An aspartate on one of the target's loops stands out at this site: the starting design meets it with backbone hydrogen bonds, small apolar side chains and a salt bridge. The target is a HIT domain-containing protein, and the binder is a 94-residue minibinder. All structures here are predicted, and each swap's effect is inferred from the computed interface rather than measured.

Target sequence: MSCLICERIQWIEKEKNPYFVAELDTGYAVIGDHQYFKGYSLFLCKEHKSELHMLRPTFKRTFLMEMSLVAEAVQKAFGAEKMNYELLGNGDSHMHWHLFPRKENDAPIKGPVWWVDREDMFAEEVKPAEDELEKLRDRLRAEIERLITAR

Starting design: RRLRLSDFELDDDGRRRARYRLPSGLEVRLVLAEAGQARVLEQGEGRFRSSLPIDVGDRLFVLRAVVDVRSEAERAEAARAVEEVHAEIEAALQ

Here is the predicted structure of the unmutated complex.
């Protein structure tokens, strides 16, 4: 198997993924390994499928609703003025949502995430240190749990 | 030898639980529940955890499994066993 998303999920199942935040019924919330936009998170689909339309309707409906709940938690946990949602997959086709909390003046040019130079986006200095990663995980987990309890 | 849906016991919170033992002696702990709750997995060595969704009409169920494994061989055995149970339970719920 050469799917990085499946590998990340296997690390969660082995309790060895340090980016893991929470398990929902259709996916896993994790912290992103580069924090150019602080609070960048992902929602990984439990099924190894490359497109939304390949998901059976009941699973798909729940997956989209859970992604939206995680996005709300990201916005609240990290104080985002706007959320950017990306479902891409050109590198890893296994579905995973990118959830970017955005704020005024968070990039050199006002625009979508993909306008940021790749060199800056993946720079070593934007990788979270262990103590920062723990704070990001704890904050997001708390918000996810709060939103699920409120439902 | 094979776990069946009737082997699950319904608890007070609406979840179905079962335990069964593999030929190797490994105990598999299972929870079958309708979707709607987040769960945070605790980090730890020596555990196999699995969470597999099952569609039933307009409803979604999740079969979660936990096995305390001591080796990669036991982890592989647990994975195969849980996949077989998932297939059996999925068929039974249709």
């Amino acid at each position: 198997m050469s799917c990085l998303i499946c590998e990340r999920i296997q690390w969660i199942e082995k309790e060895k993924n340090p980016y893991f935040v929470a398990e929902l019924d259709t996916g896993y919330a994790v912290i992103g390994d580069h924090q150019y936009f602080k609070g960048y998170s992902l929602f990984l689909c439990k099924e190894h499928k490359s497109e939304l339309h390949m998901l059976r309707p009941t699973f798909k409906r729940t997956f989209l609703m859970e992604m939206s709940l995680v996005a709300e938690a990201v916005q609240k946990a990290f104080g985002a003025e706007k959320m950017n949602y990306e479902l891409l997959g050109n590198g890893d086709s296994h579905m995973h949502w990118h959830l970017f909390p955005r704020k005024e003046n968070d990039a050199p040019i006002k625009g979508p995430v993909w306008w940021v130079d790749r060199e800056d986006m993946f720079a070593e200095e934007v990788k979270p240190a262990e103590d920062e990663l723990e704070k990001l995980r704890d904050r997001l987990r708390a918000e996810i749990e709060r939103l699920i309890t409120a439902r | 030898r094979r776990l069946r849906l009737s082997d699950f016991e319904l608890d007070d919170d609406g979840r179905r639980r079962a335990r069964y033992r593999l030929p190797s002696g490994l105990e598999v702990r299972l929870v079958l529940a309708e979707a709607g709750q987040a769960r945070v997995l605790e980090q730890g060595e020596g555990r196999f955890r699995s969470s597999l969704p099952i569609d039933v009409g307009d409803r979604l169920f999740v079969l979660r499994a936990v096995v305390d494994v001591r080796s990669e061989a036991e982890r592989a055995e647990a994975a195969r066993a849980v996949e077989e149970v998932h297939a059996e339970i999925e068929a039974a719920l249709q």

Trial 1 combines L41V, D58K and L60Y, a large predicted loss for binding. In the starting design, binder Leu41 rests on target Phe20, binder Leu60 rests on target Thr62, and binder Asp58 grazes target Thr58 and Arg61. The variant cannot be placed reliably, so there are no new contacts to read and no single swap to blame. The start remains the running best.

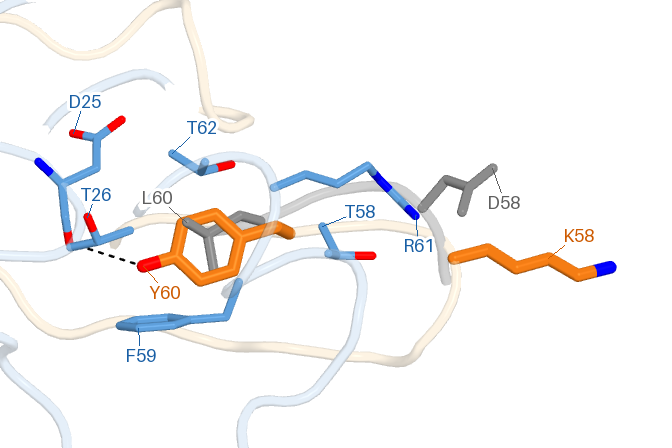
L60Y and D58K near target Thr58, Phe59, Arg61 and Thr62, with old side chains gray, new ones orange and target residues blue. Dashes in these pictures mark polar contacts in a single prediction; some don't hold up in repeat predictions, and the text doesn't count them.

In trial 2, Y20R, A33T and F48Y strengthen predicted binding. Binder positions 20 and 33 make no lasting contact before or after. On binder strand 4, Phe48 only brushes target Glu13, whereas Tyr48 settles against it, perhaps because a hydroxyl-bearing ring suits an acidic neighbor. Elsewhere, binder Pro53 gains packing with target Lys46, binder Asp58 a backbone hydrogen bond to target Thr58, and binder Glu72 a salt bridge with target Lys16. The swaps share the credit, and all three carry forward.

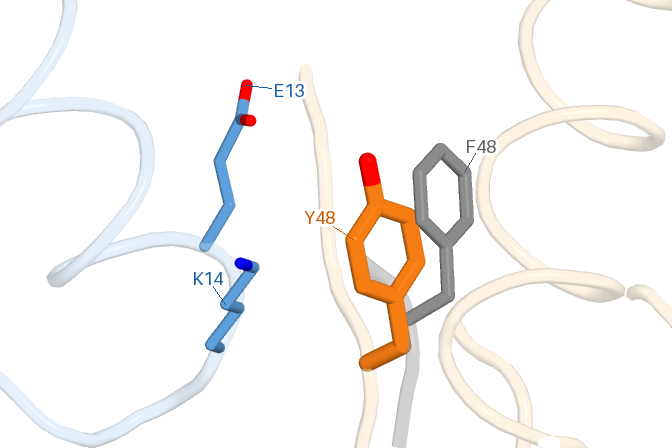
F48Y beside target Glu13 and Lys14.

Trial 3, R64L, probably makes little difference to modelled binding. Arg64, on binder strand 5, forms salt bridges with target Glu23 and Asp25 but sits near the like charge of target Lys46. Leucine gives up attraction and repulsion alike, while binder Arg39 picks up a bridge to target Asp25, which may compensate. The running best keeps Arg64.

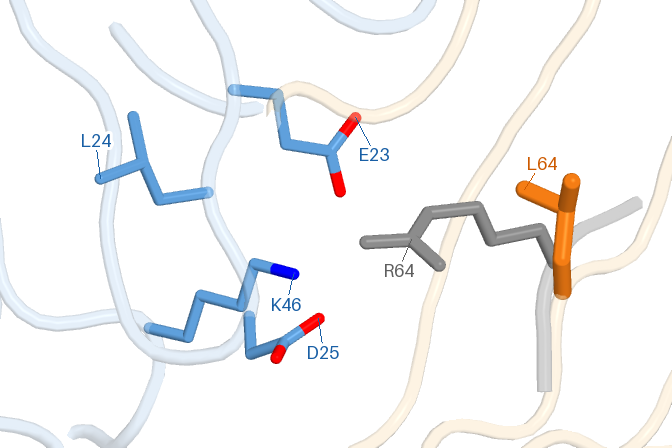
R64L near target Glu23, Asp25 and Lys46.

Due to R39G and R49K in trial 4, the predicted interaction is undermined. Binder loop residue Arg39 pairs its backbone with that of target Glu23, and glycine loses this bond, possibly through added flexibility. On binder strand 4, Lys49 retains arginine's backbone bond to target Glu13 and salt bridge with target Glu15, but not its packing against either. Binder Ala38 and Val40 also shed contacts. Neither swap is kept.

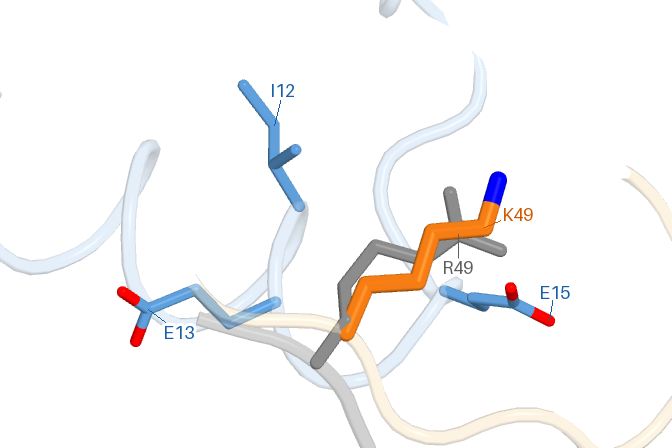
R49K beside target Ile12, Glu13 and Glu15.

Trial 5 pairs S50T with L60F, a large loss for computed binding. Binder Ser50 skims target Glu13, while Leu60, on binder strand 5, lies against target Phe59 and Thr62. Both swaps add bulk, but without a dependable pose for the variant, crowding is only a guess. The running best stands.

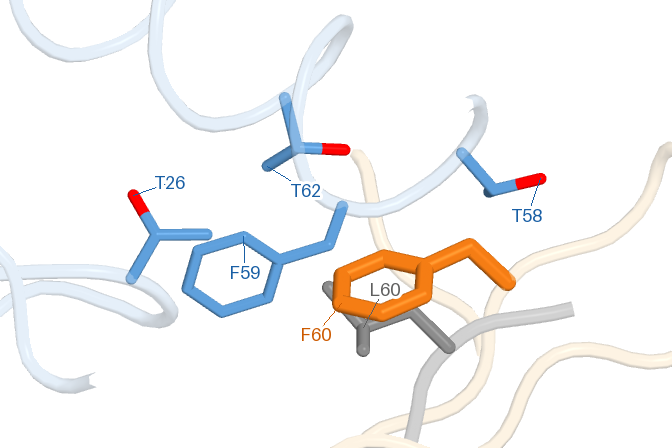
L60F among target Thr26, Thr58, Phe59 and Thr62.

In trial 6, R49K and S51L greatly weaken predicted binding, leaving no trustworthy pose. Binder Ser51 hydrogen-bonds to target Glu23 and Lys46, and leucine would put a larger, greasy group beside those charges. Since the complex held together with R49K in trial 4, suspicion falls on S51L, though it is not tested alone. Both are dropped.

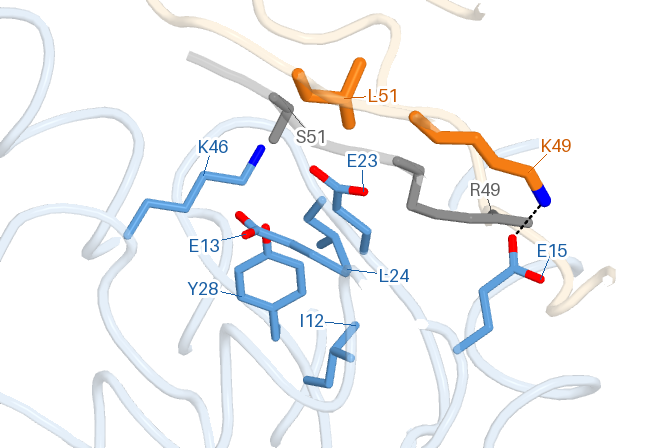
S51L and R49K near target Glu13, Glu15, Glu23 and Lys46.

Trial 7, Q37K with S50N, probably leaves modelled binding about where it is. Binder loop position 37 only grazes target Asp25 with either side chain. Binder Asn50 reaches further than serine, packing against target Glu13 and hydrogen-bonding to it, yet the added contact brings the pair no clear advantage. The running best is unchanged.

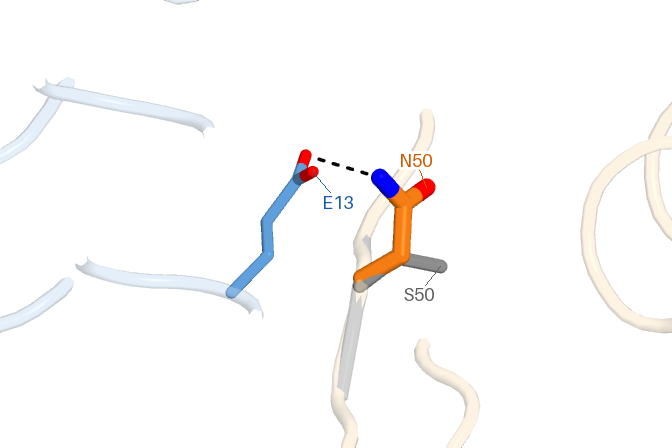
S50N beside target Glu13.

With D55L and R64P in trial 8, the computed interaction is severely undermined, and the binder has no credible placement. Asp55, on binder strand 4, had rested on target Arg56, near the like charge of target Glu47. Losing the salt bridges of binder Arg64 was tolerated in trial 3, so the likelier causes are proline, which lacks the amide hydrogen used in strand pairing, or leucine in a charged patch. Both are discarded.

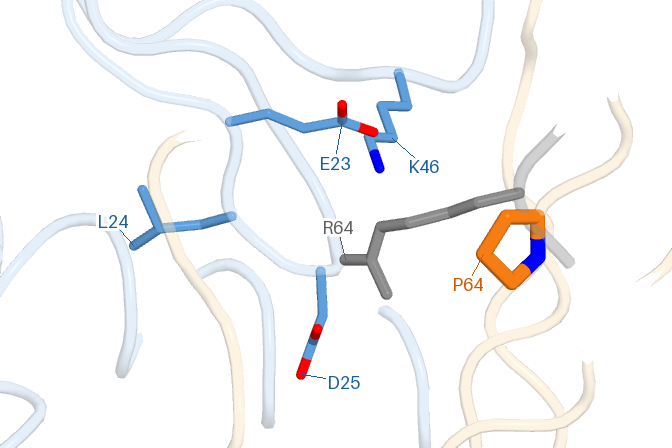
R64P near target Glu23, Leu24, Asp25 and Lys46.

Trial 9 brings Q43V and L60F, a predicted loss for binding. Binder loop position 43 stays against target Phe20. Binder Phe60 keeps leucine's partners and extends to target Thr26 and Thr58, while binder Val40 loses target Arg141. The contacts do not clearly explain the decline, and neither swap is kept. The milder result than in trial 5 hints that S50T contributed there.

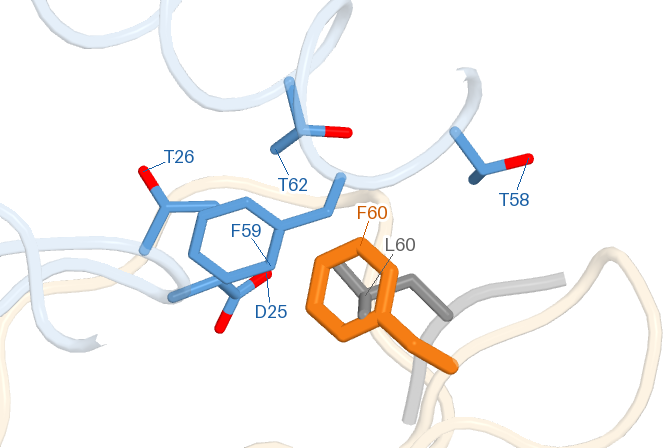
L60F with target Asp25, Thr26, Thr58, Phe59 and Thr62.

In trial 10, Q37N, L60N and E72Y sharply weaken expected binding, and the pose becomes uncertain. Binder Gln37 has little contact to lose. However, L60N puts a polar amide where leucine met target Phe59, and E72Y removes the charge on binder helix 1 that paired with target Lys16. Either could matter, and the running best stays.

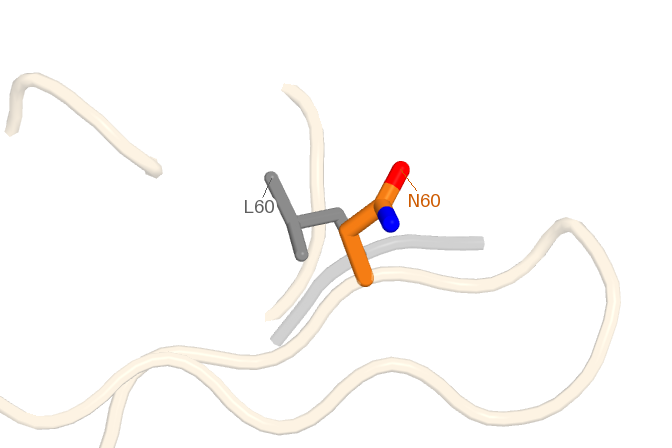
L60N, with the previous binder laid onto the new pose.

Trial 11, R47V, probably impairs binding, going by the prediction. Arg47, on binder strand 4, lies along target Glu15. Valine scarcely reaches it, and binder Arg49 also loses its packing with target Glu13. This lone swap suggests that a long, positive side chain suits the acidic patch, and Arg47 is retained.

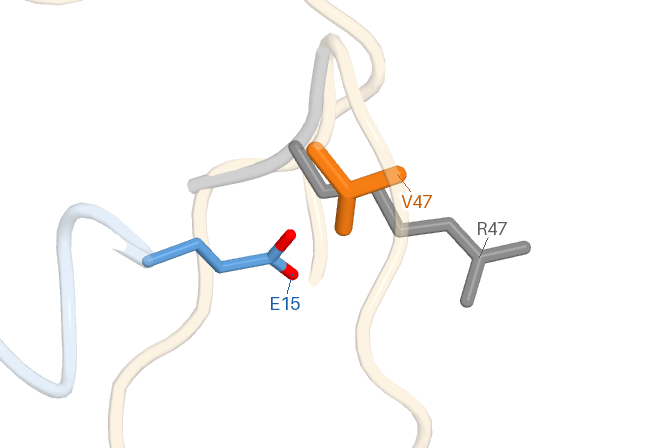
R47V beside target Glu15.

Due to A35N and R59Y in trial 12, the modelled interaction is undermined. Binder loop residue Ala35 tucks against target Asp25, a contact that asparagine fails to hold, perhaps because it is too large. Binder position 59 remains at the fringe of target Thr58. The lost alanine contact is a plausible but unproven cause, and both swaps are set aside.

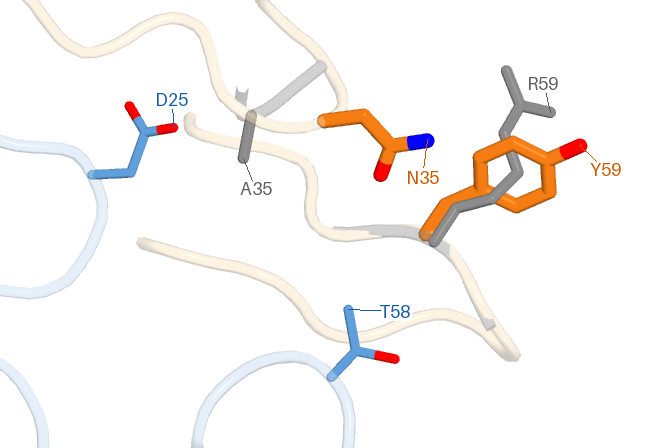
A35N and R59Y near target Asp25 and Thr58.

Trial 13 combines E42S and G44K, a predicted gain for binding. Binder loop residue Glu42 brushes target Glu15, whereas serine makes no lasting contact. Binder Lys44 preserves glycine's backbone hydrogen bond to that same glutamate. Removing an acid and adding a base plausibly suits this negative surface, although no new salt bridge appears. Binder Tyr48 and Ser50 gain hydrogen bonds to target Glu13, and binder Asp55 replaces Asp58 in bonding to target Thr58, while binder Leu41 and Arg49 lose some packing. Both swaps join the running best.

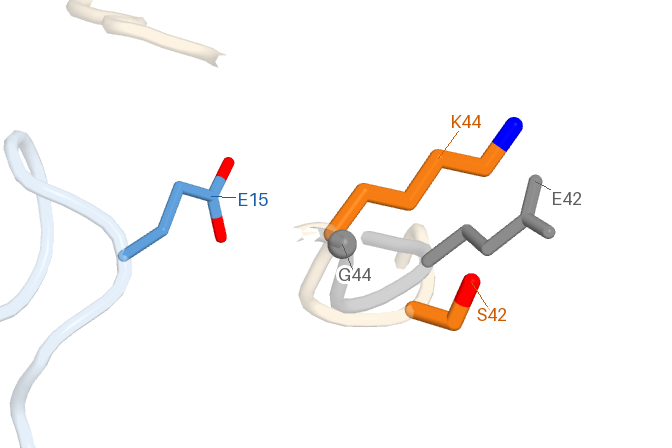
G44K and E42S beside target Glu15.

In trial 14, Y48A, S50R and D55M greatly weaken computed binding. Binder Ala48 loses tyrosine's hydrogen bond to target Glu13 and its packing against target Glu13 and Lys14. Binder Met55 touches target Arg56 and Thr58 but cannot reproduce aspartate's salt bridge and hydrogen bond. Binder Arg50 gains a bridge to target Glu13, apparently too little to compensate. None is kept.

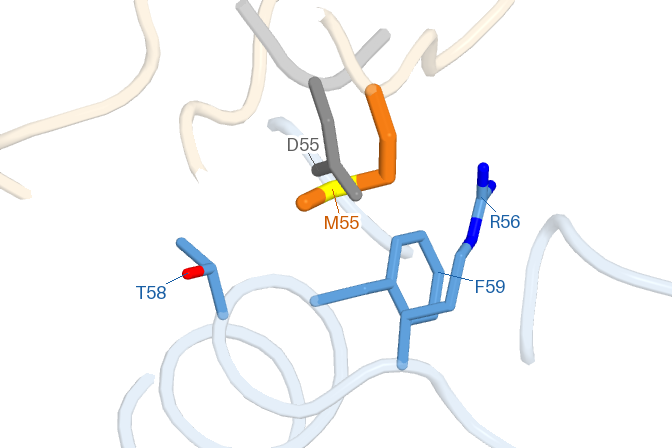
D55M near target Arg56, Thr58 and Phe59.

Trial 15, R75I, probably improves binding, as modelled. Arg75, on binder helix 1, leans on target Lys14 with its charge close to target Lys16. Isoleucine keeps the packing without the charge, so relief of repulsion is the likely reason. The swap carries forward.

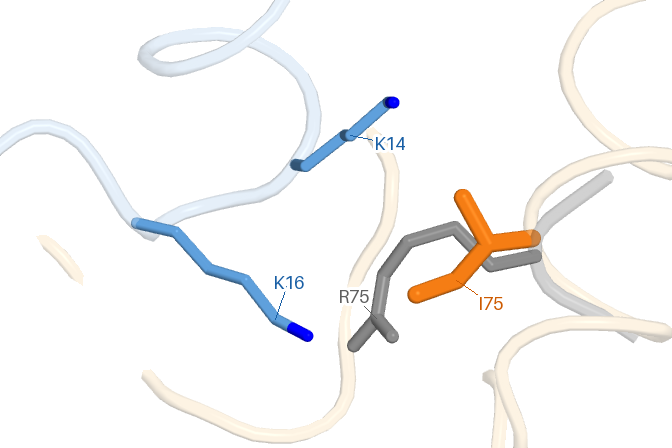
R75I beside target Lys14 and Lys16.

The overall best carries Y20R, A33T, E42S, G44K, F48Y and R75I. It is predicted to bind far better than the start, with a confidently modelled interface.

Final design: RRLRLSDFELDDDGRRRARRRLPSGLEVRLVLTEAGQARVLSQKEGRYRSSLPIDVGDRLFVLRAVVDVRSEAEIAEAARAVEEVHAEIEAALQ

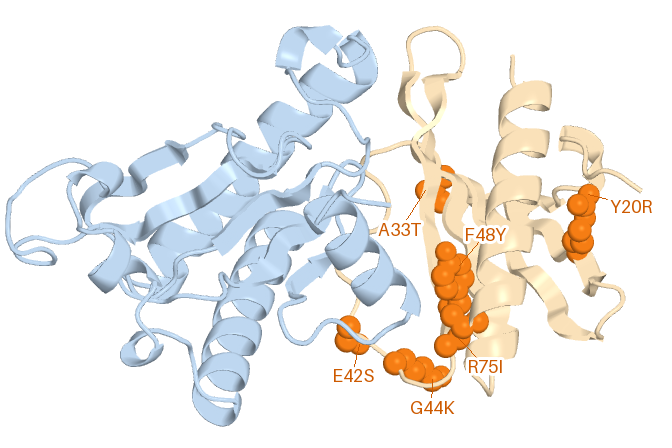
The whole final complex, with the target pale blue, the binder pale orange and side chains that differ from the start as orange spheres.

The predictions favor an interface carried by binder strand 4. Long, basic Arg47 and Arg49 meet target Glu15, Tyr48 offers a ring and a hydroxyl to target Glu13, small, polar Ser51 links target Glu23 and Lys46, and acidic Asp55 pairs with target Arg56. Around that strand, they favor binder Leu60 against target Phe59 and Thr62, and a small binder Ala35 at target Asp25. Charge preferences are local: a more positive binder loop at 42 and 44 near target Glu15, but an acid at binder 72 and an apolar side chain at binder 75 near target Lys14 and Lys16. The salt bridges of binder Arg64 appear dispensable.

On the binder, the predictions disfavor valine at 47 and arginine at 75. With less certainty, because these swaps come in groups, they also argue against aromatic or polar replacements at 60, apolar ones at 48, 51 and 55, glycine at 39 and proline at 64.